A binder for this site must cover a broad patch of aromatic and aliphatic side chains, spread over several helices, while accommodating the charged groups among them. The target is an ELMO domain-containing protein from the grasses (Poaceae), and the binder is a 93-residue, four-helix miniprotein.

Target sequence: ISSAAKPRSLIGAVFLNLLIENDRAFDILYCITFKLMDRKWLEMHATYMDFNTVIKSTRRQLERELLLEDIQQIEDMPSYSFLAR

Starting binder: DEEAELFDAFLEQAFAFMPSIAKKAAKKGEEPSFRKLFSENAHELPVAVERIREEILKAAAASAKDPDNEELFRLLTRRLDKSDSATFFFLLQ

Predicted structure:
Amino acid sequence: ISSAAKPRSLIGAVFLNLLIENDRAFDILYCITFKLMDRKWLEMHATYMDFNTVIKSTRRQLERELLLEDIQQIEDMPSYSFLAR
Amino acid sequence: DEEAELFDAFLEQAFAFMPSIAKKAAKKGEEPSFRKLFSENAHELPVAVERIREEILKAAAASAKDPDNEELFRLLTRRLDKSDSATFFFLLQ
């Protein structure tokens, strides 16, 4: 079992599928990433010294979301709701 | 495995933009928020988006050597070619 490799491979596969299914998914996912970084920066009361921690937290949340069972389009990501205006 | 590399390339390039912005704010003695940094540096964002597109396309081309992935990467190339940076700015407001 290559469980560590398998989760990474699944994350990548979901990522590619999202990009294939929607012309705007690339831009949307990039926006989601920035919104997550902004939210985590505020939640942690981060300073410049905390930047790597904010990045790690953002990456982990994106990875967790991509591994959810029902992610078939970019709108299925929980963090997509942060783009709603 | 190649799919994971594409996702890693996406994240690496997305995160690469923010250190330079954070360093600029720190030099001014300010405690930055991404919203303020974004509005002040919006002119640099199209360049960053283009770099991300280029890195993903480069990684996708390397992965297309596998016949099972060829059609997916052809479709991906088309999808990235249609990206709209104006939508990007709108969503980040």
């Amino acid at each position: 079992i290559s469980s560590a490799a398998k989760p990474r491979s699944l994350i990548g596969a979901v990522f590619l599928n999202l990009l294939i299914e929607n012309d705007r998914a690339f831009d949307i996912l990039y926006c989601i990433t920035f919104k997550l970084m902004d939210r985590k920066w505020l939640e942690m009361h981060a300073t410049y010294m905390d930047f790597n921690t904010v990045i790690k937290s953002t990456r982990r949340q994106l990875e967790r979301e991509l591994l959810l069972e029902d992610i078939q389009q970019i709108e299925d990501m929980p963090s997509y709701s942060f783009l709603a205006r | 495995d190649e799919e994971a590399e594409l996702f890693d390339a996406f994240l690496e390039q997305a995160f690469a933009f923010m250190p330079s912005i954070a360093k600029k704010a720190a030099k001014k003695g300010e405690e930055p928020s991404f919203r303020k940094l974004f509005s002040e540096n919006a002119h640099e964002l199209p360049v960053a988006v283009e770099r991300i597109r280029e890195e993903i396309l480069k990684a996708a081309a390397a992965s297309a050597k596998d016949p099972d992935n060829e059609e997916l990467f052809r479709l991906l190339t088309r999808r990235l070619d249609k990206s709209d940076s104006a939508t990007f700015f709108f969503l980040l407001q």

All structures and binding effects here are model predictions, not experimental findings. Each mutant is built on, and compared with, the best design so far, called the incumbent. Residues belong to the binder unless marked as the target's.

## Mutant 1

Problem: F7 packs against target I11, F15 and L66, A14 meets target Y30, and S83 grazes target F26 and D27. What do F7→M, A14→M and S83→K do?

Solution: The combination is predicted to be neutral and is set aside. M7 keeps the same partners, suggesting that a flexible hydrophobe can serve here. M14 adds target T33, while K83 makes no lasting contact.

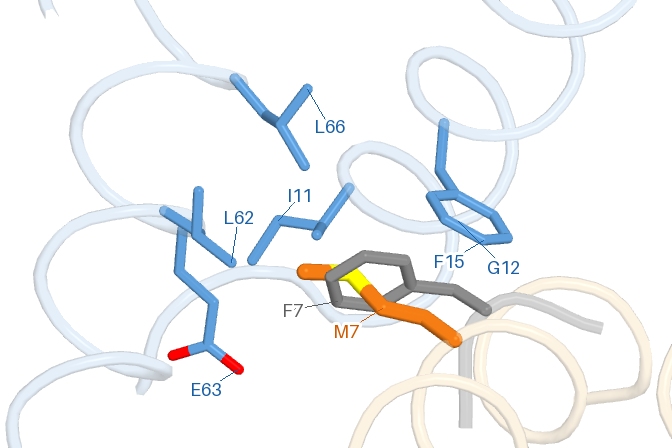
F7→M beside target I11, F15 and L66, with the old side chain gray, the new one orange and target residues blue. Only one of the repeated predictions is pictured each time, with dashes for its possible hydrogen bonds; the text follows the consensus of the predictions, so the two can differ.

## Mutant 2

Problem: F15 lies against target T33, M37, I55, T58 and R59, and L80 against target F26. How do F15→Y and L80→F fare?

Solution: They score below the incumbent. No reliable binding geometry emerges, so crowding by either larger side chain is only a guess.

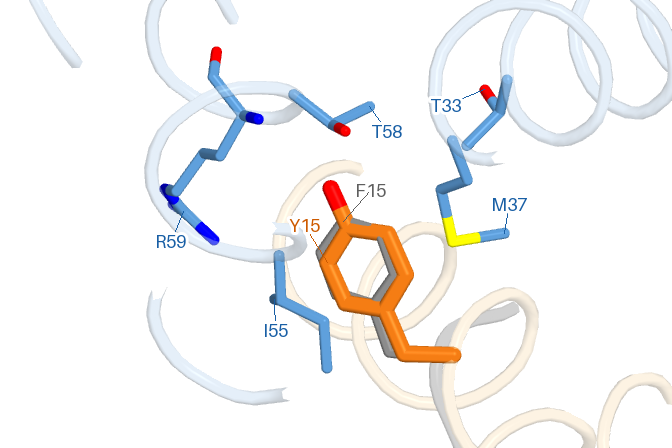
F15→Y with target T33, M37 and I55.

## Mutant 3

Problem: P19 touches target F51, L72 brushes target I20, and F73 has no stable partner. What follows from P19→D, L72→K and F73→I?

Solution: This mutant scores far above the incumbent and replaces it. D19 keeps target F51 and hydrogen-bonds to target Y48, K72 packs on target L16, and I73 stays off the interface. The hydrogen bond and the removal of a helix-straining proline may help, but no mutation is isolated.

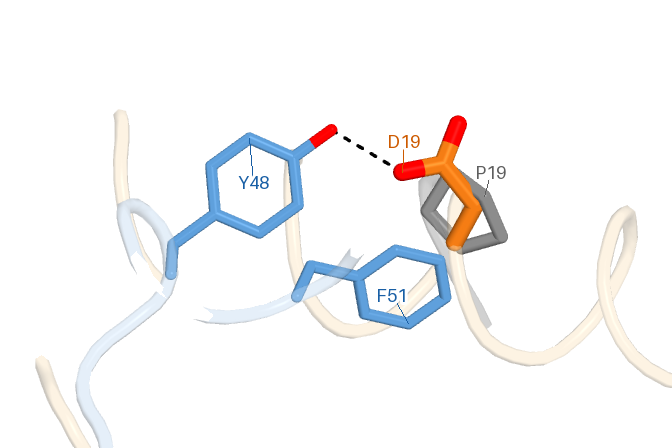
P19→D with target Y48 and F51.

## Mutant 4

Problem: F15 contacts target T33, I55 and T58, and I56 target F26. R79 binds the target's I20 backbone and D23 carboxylate. What about F15→V, I56→Y and R79→E?

Solution: They are predicted to be strongly deleterious. Y56 adds target F15, but V15 trades target T33 and T58 for F51, and E79 loses the salt bridge. A smaller hydrophobe and an acid facing target D23 are both plausible costs.

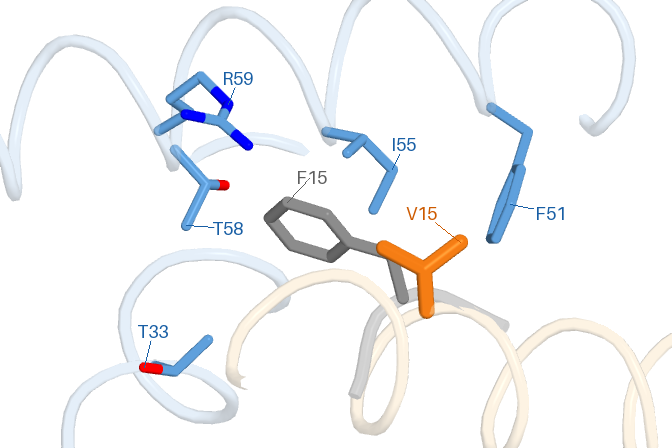
F15→V with target T33, F51 and I55.

## Mutant 5

Problem: F7 and F10 flank target F15, with F10 also touching target F26, L29 and Y30. What do F7→I and F10→I bring?

Solution: The mutant scores far below the incumbent, and its placement is uncertain. Short, branched isoleucines may not fill the space that the rings occupy.

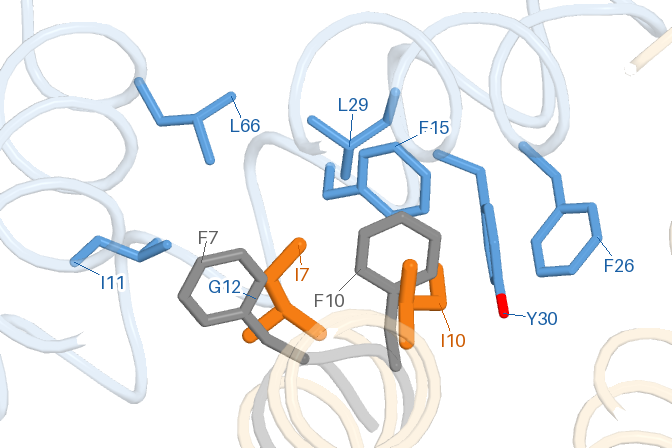
F7→I and F10→I with target F15, F26 and Y30.

## Mutant 6

Problem: A14 rests on target Y30, and F88 on target D27, Y30 and C31. How do A14→T and F88→I compare?

Solution: The pair is predicted to be beneficial and joins the incumbent. Both positions keep their partners, so their contacts leave the gain unexplained. Elsewhere, K72 gains a hydrogen bond to target N17.

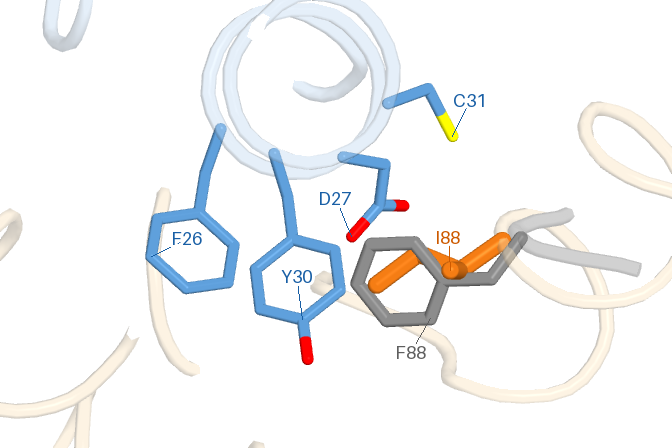
F88→I with target D27, Y30 and C31.

## Mutant 7

Problem: K23 leans on target Y48, and R79 forms a salt bridge with target D23. What happens with K23→R and R79→Q?

Solution: The predicted effect is neutral, and the incumbent stays. R23 keeps target Y48. Q79 hydrogen-bonds to target D23 and the backbone of target L19, I20 and N22, perhaps offsetting the lost charge pair.

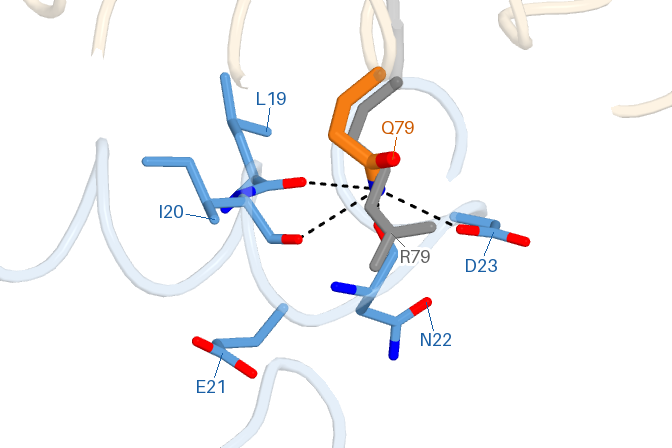
R79→Q with target L19, I20, N22 and D23.

## Mutant 8

Problem: E3 covers target G12, A13 and L16, R35 sits near target K35, and V49 touches target F26. What comes of E3→A, R35→S and V49→A?

Solution: They score level with the incumbent and are dropped. A3 loses target A13, S35 makes a backbone hydrogen bond with target D38, and A49 shifts to target Y30. Relieved charge repulsion may balance thinner packing.

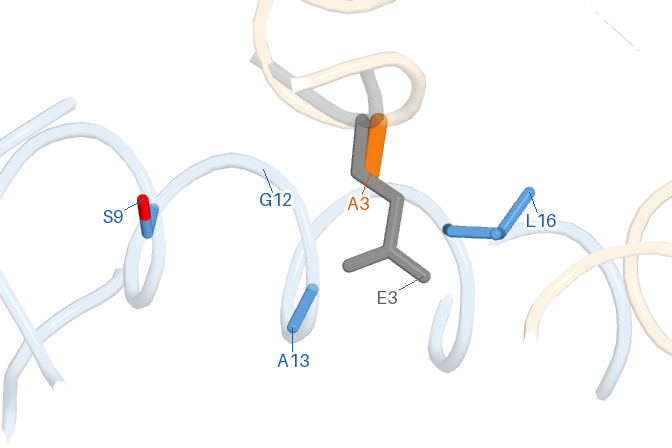
E3→A with target G12, A13 and L16.

## Mutant 9

Problem: D19 hydrogen-bonds to target Y48, while K72 contacts target L16 and N17. How do D19→S and K72→Y perform?

Solution: They are predicted to destabilize the complex greatly. S19 retains only target F51, and Y72 packs on target L16 and I20. Both hydrogen bonds vanish, and the added packing apparently cannot compensate.

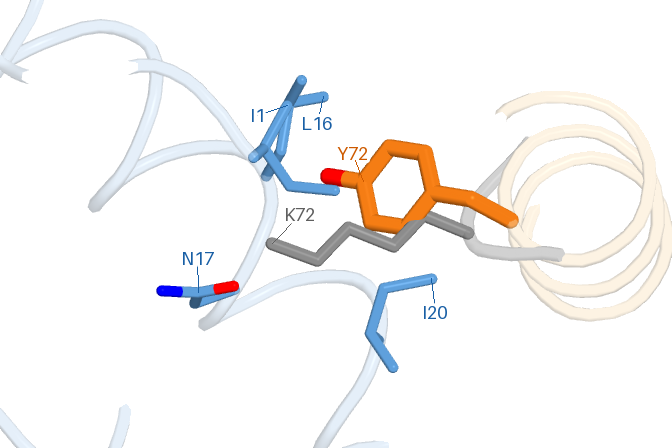
K72→Y with target L16, N17 and I20.

## Mutant 10

Problem: F15 packs on target I55 and T58, and S83 contacts target F26 and D27. What do F15→L and S83→K change?

Solution: The mutant scores below the incumbent. K83 forms a salt bridge with target D27, but L15 keeps only target I55. Since S83→K appeared in a neutral mutant, the lost ring is the likelier cause.

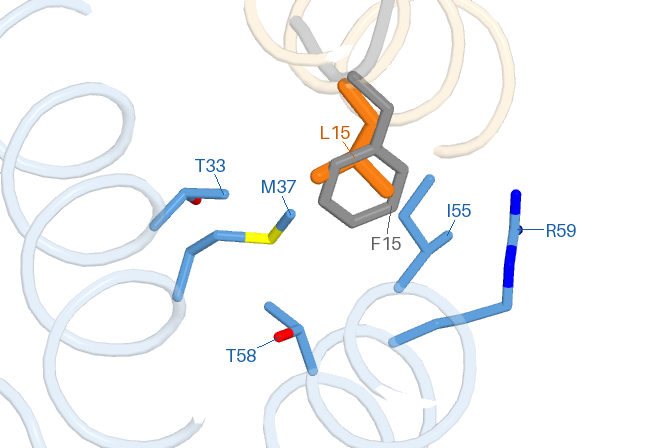
F15→L with target I55 and T58.

## Mutant 11

Problem: F15 meets target I55 and T58, F38 target F34, and L92 target C31, F34 and K35. What of F15→A, F38→Y and L92→R?

Solution: A large destabilization of the complex is predicted. Y38 keeps its partner, but A15 loses target T58 and R92 disengages. Reduced hydrophobic cover at two places probably contributes.

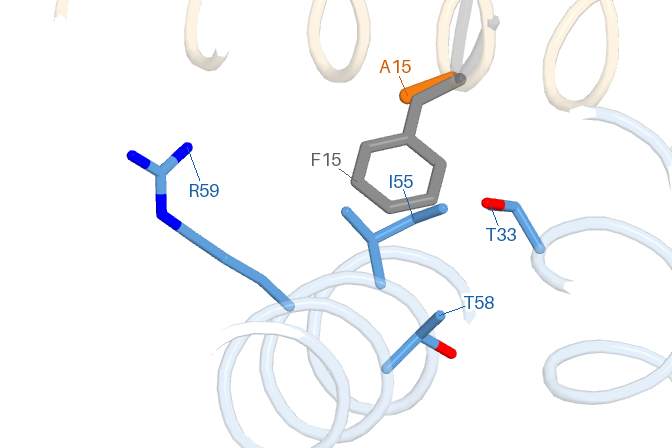
F15→A with target I55 and T58.

## Mutant 12

Problem: E3 lies over target G12, A13 and L16, and L80 packs on target F26. What results from E3→R and L80→G?

Solution: The pair scores far below the incumbent. R3 keeps the same partners, whereas G80 loses contact. Glycine is the stronger suspect, since it removes packing and tends to loosen helices.

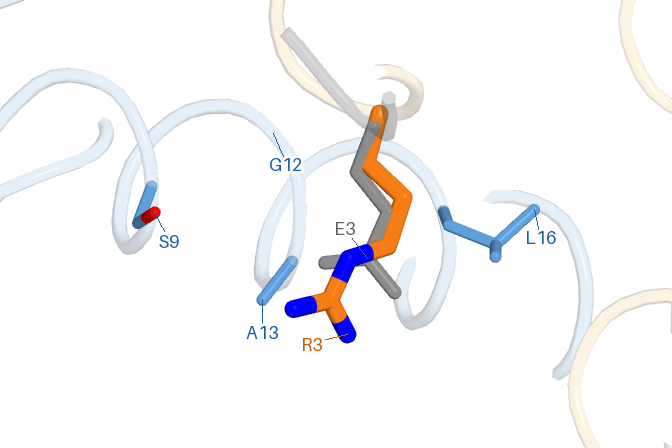
E3→R with target G12, A13 and L16.

## Mutant 13

Problem: F34 nestles among target F34, M37, D38, W41 and F51, while L45 touches target Y30. How do F34→I and L45→I fare?

Solution: They are predicted to be neutral and are not kept. I45 disengages, but I34 holds every packing partner except target F51, so a ring seems optional there.

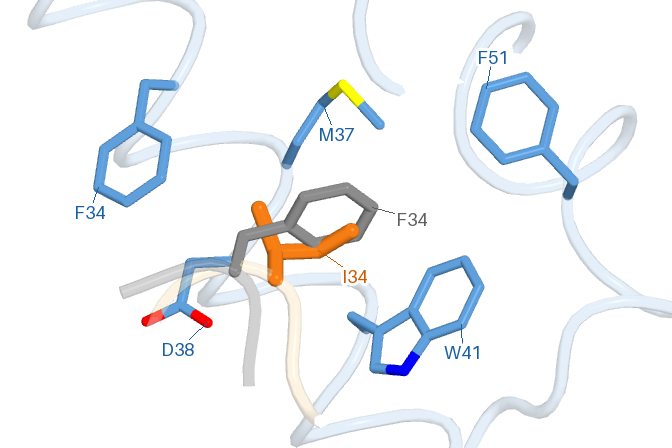
F34→I with target F34, M37 and W41.

## Mutant 14

Problem: F17 skims target Y30 and F34, and L76 packs on target L16 and L19. What do F17→W and L76→I do?

Solution: The mutant scores alongside the incumbent, which remains. W17 is still peripheral, and I76 exchanges target L19 for I20, probably an even hydrophobic trade.

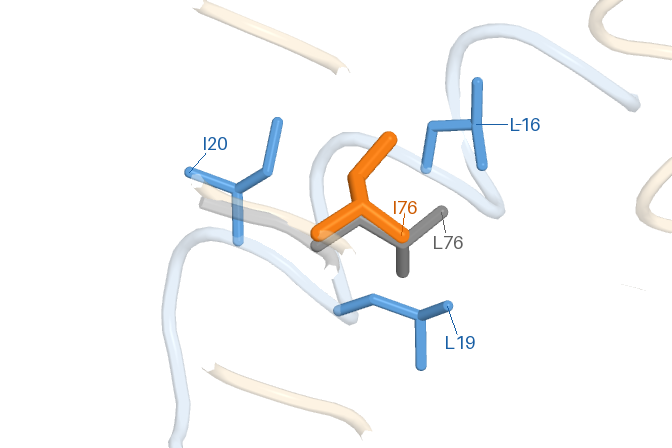
L76→I with target L16, L19 and I20.

## Mutant 15

Problem: F34 sits against the patch around target M37 and W41, and I52 against target F26 and Y30. What follows from F34→R and I52→F?

Solution: This pair is predicted to be highly deleterious. F52 keeps both partners, while R34 forms a salt bridge with target D38 but abandons the hydrophobic patch. One charge pair seems a poor substitute for that packing.

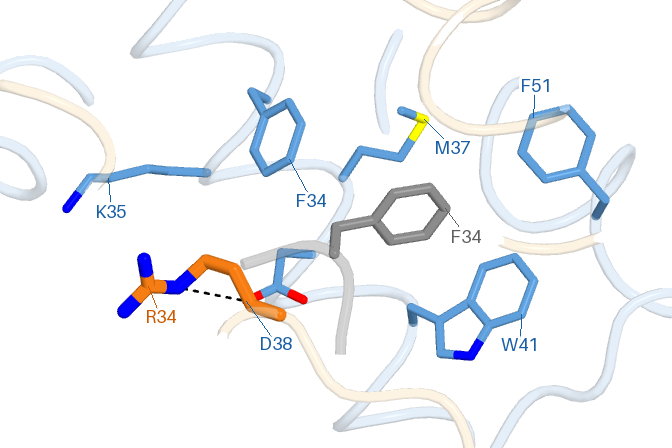
F34→R with target M37, D38 and W41.

## Mutant 16

Problem: R79 pairs with target D23, and S83 touches target F26 and hydrogen-bonds to target D27. What about R79→Q with S83→A?

Solution: The mutant is predicted to stabilize the complex and becomes the incumbent. Q79 hydrogen-bonds to target D23 and the backbone of target L19 and N22, while A83 keeps only target F26. R79→Q was neutral alongside K23→R, hinting that alanine suits the neighboring ring, though neither mutation is tested alone.

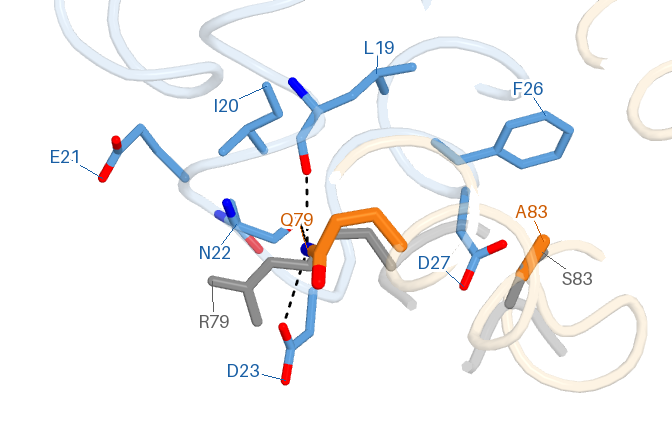
R79→Q and S83→A with target L19, D23, F26 and D27.

## Mutant 17

Problem: L45 touches target Y30, K82 binds target D23 and R24, and T87 rests on target D27. How do L45→I, K82→A and T87→I compare?

Solution: They score below the incumbent. I87 keeps its partner, I45 draws back, and A82 loses all contact. The missing salt bridge to target D23 is a likely cost.

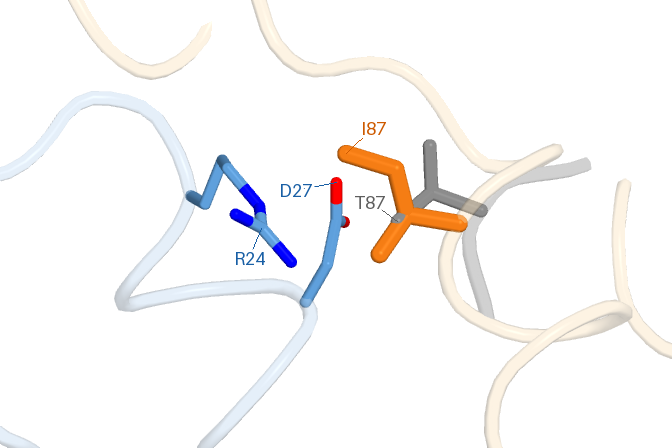
T87→I with target R24 and D27.

## Mutant 18

Problem: E3 covers target G12, A13 and L16, R35 grazes target F34 and D38, and L45 meets target Y30. What comes of E3→A, R35→D and L45→I?

Solution: The prediction is deleterious. A3 and I45 pack less, but both have appeared in neutral mutants. D35 pairs with target K35 yet approaches target D38, so repulsion may contribute.

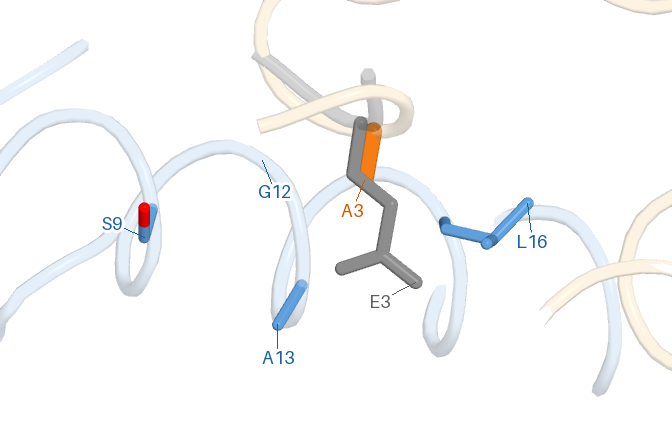
E3→A with target G12, A13 and L16.

## Mutant 19

Problem: L6 brushes target F15, A22 touches target Y48 and F51, and F34 adjoins target M37, W41 and F51. What do L6→R, A22→S and F34→M bring?

Solution: They are predicted to be neutral and are left out. R6 packs on target F15, while S22 and M34 lose target F51. Methionine, like isoleucine, appears to cover enough of the remaining patch.

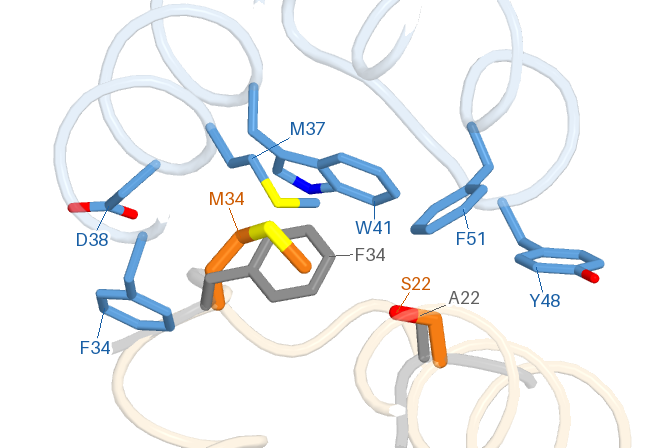
F34→M and A22→S with target W41, Y48 and F51.

## What the predictions favor

The best design is mutant 16, which scores far above the start and has a confidently modelled interface. It carries A14→T, P19→D, L72→K, F73→I, R79→Q, S83→A and F88→I.

Final binder: DEEAELFDAFLEQTFAFMDSIAKKAAKKGEEPSFRKLFSENAHELPVAVERIREEILKAAAASAKDPDNEEKIRLLTRQLDKADSATIFFLLQ

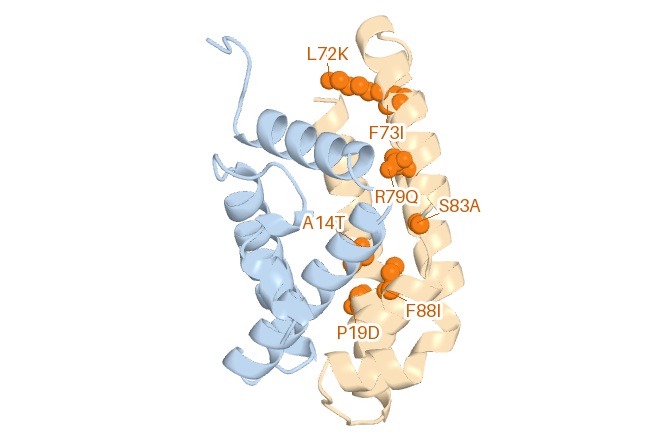
The final complex, with the target pale blue, the binder pale orange and side chains that differ from the start as orange spheres.

Because mutations come in groups, preferences at single positions are inferences. The predictions favor a hydrophobic first helix, with phenylalanine or methionine at 7, F10 among the target's aromatic rings, and F15 against target I55 and T58. Every mutant replacing F15 scores lower. Position 34 needs a sizeable hydrophobe by target M37 and W41, while L80 and A83 cover target F26, and I88 and L92 cover target C31.

At the edges, they favor D19 hydrogen-bonding to target Y48, K72 beside target L16, and Q79 and K82 engaging target D23. They argue against paired isoleucines at 7 and 10, arginine at 34 or 92, glycine at 80, and acids facing target D23 or D38. A new salt bridge is not expected to repay lost hydrophobic packing.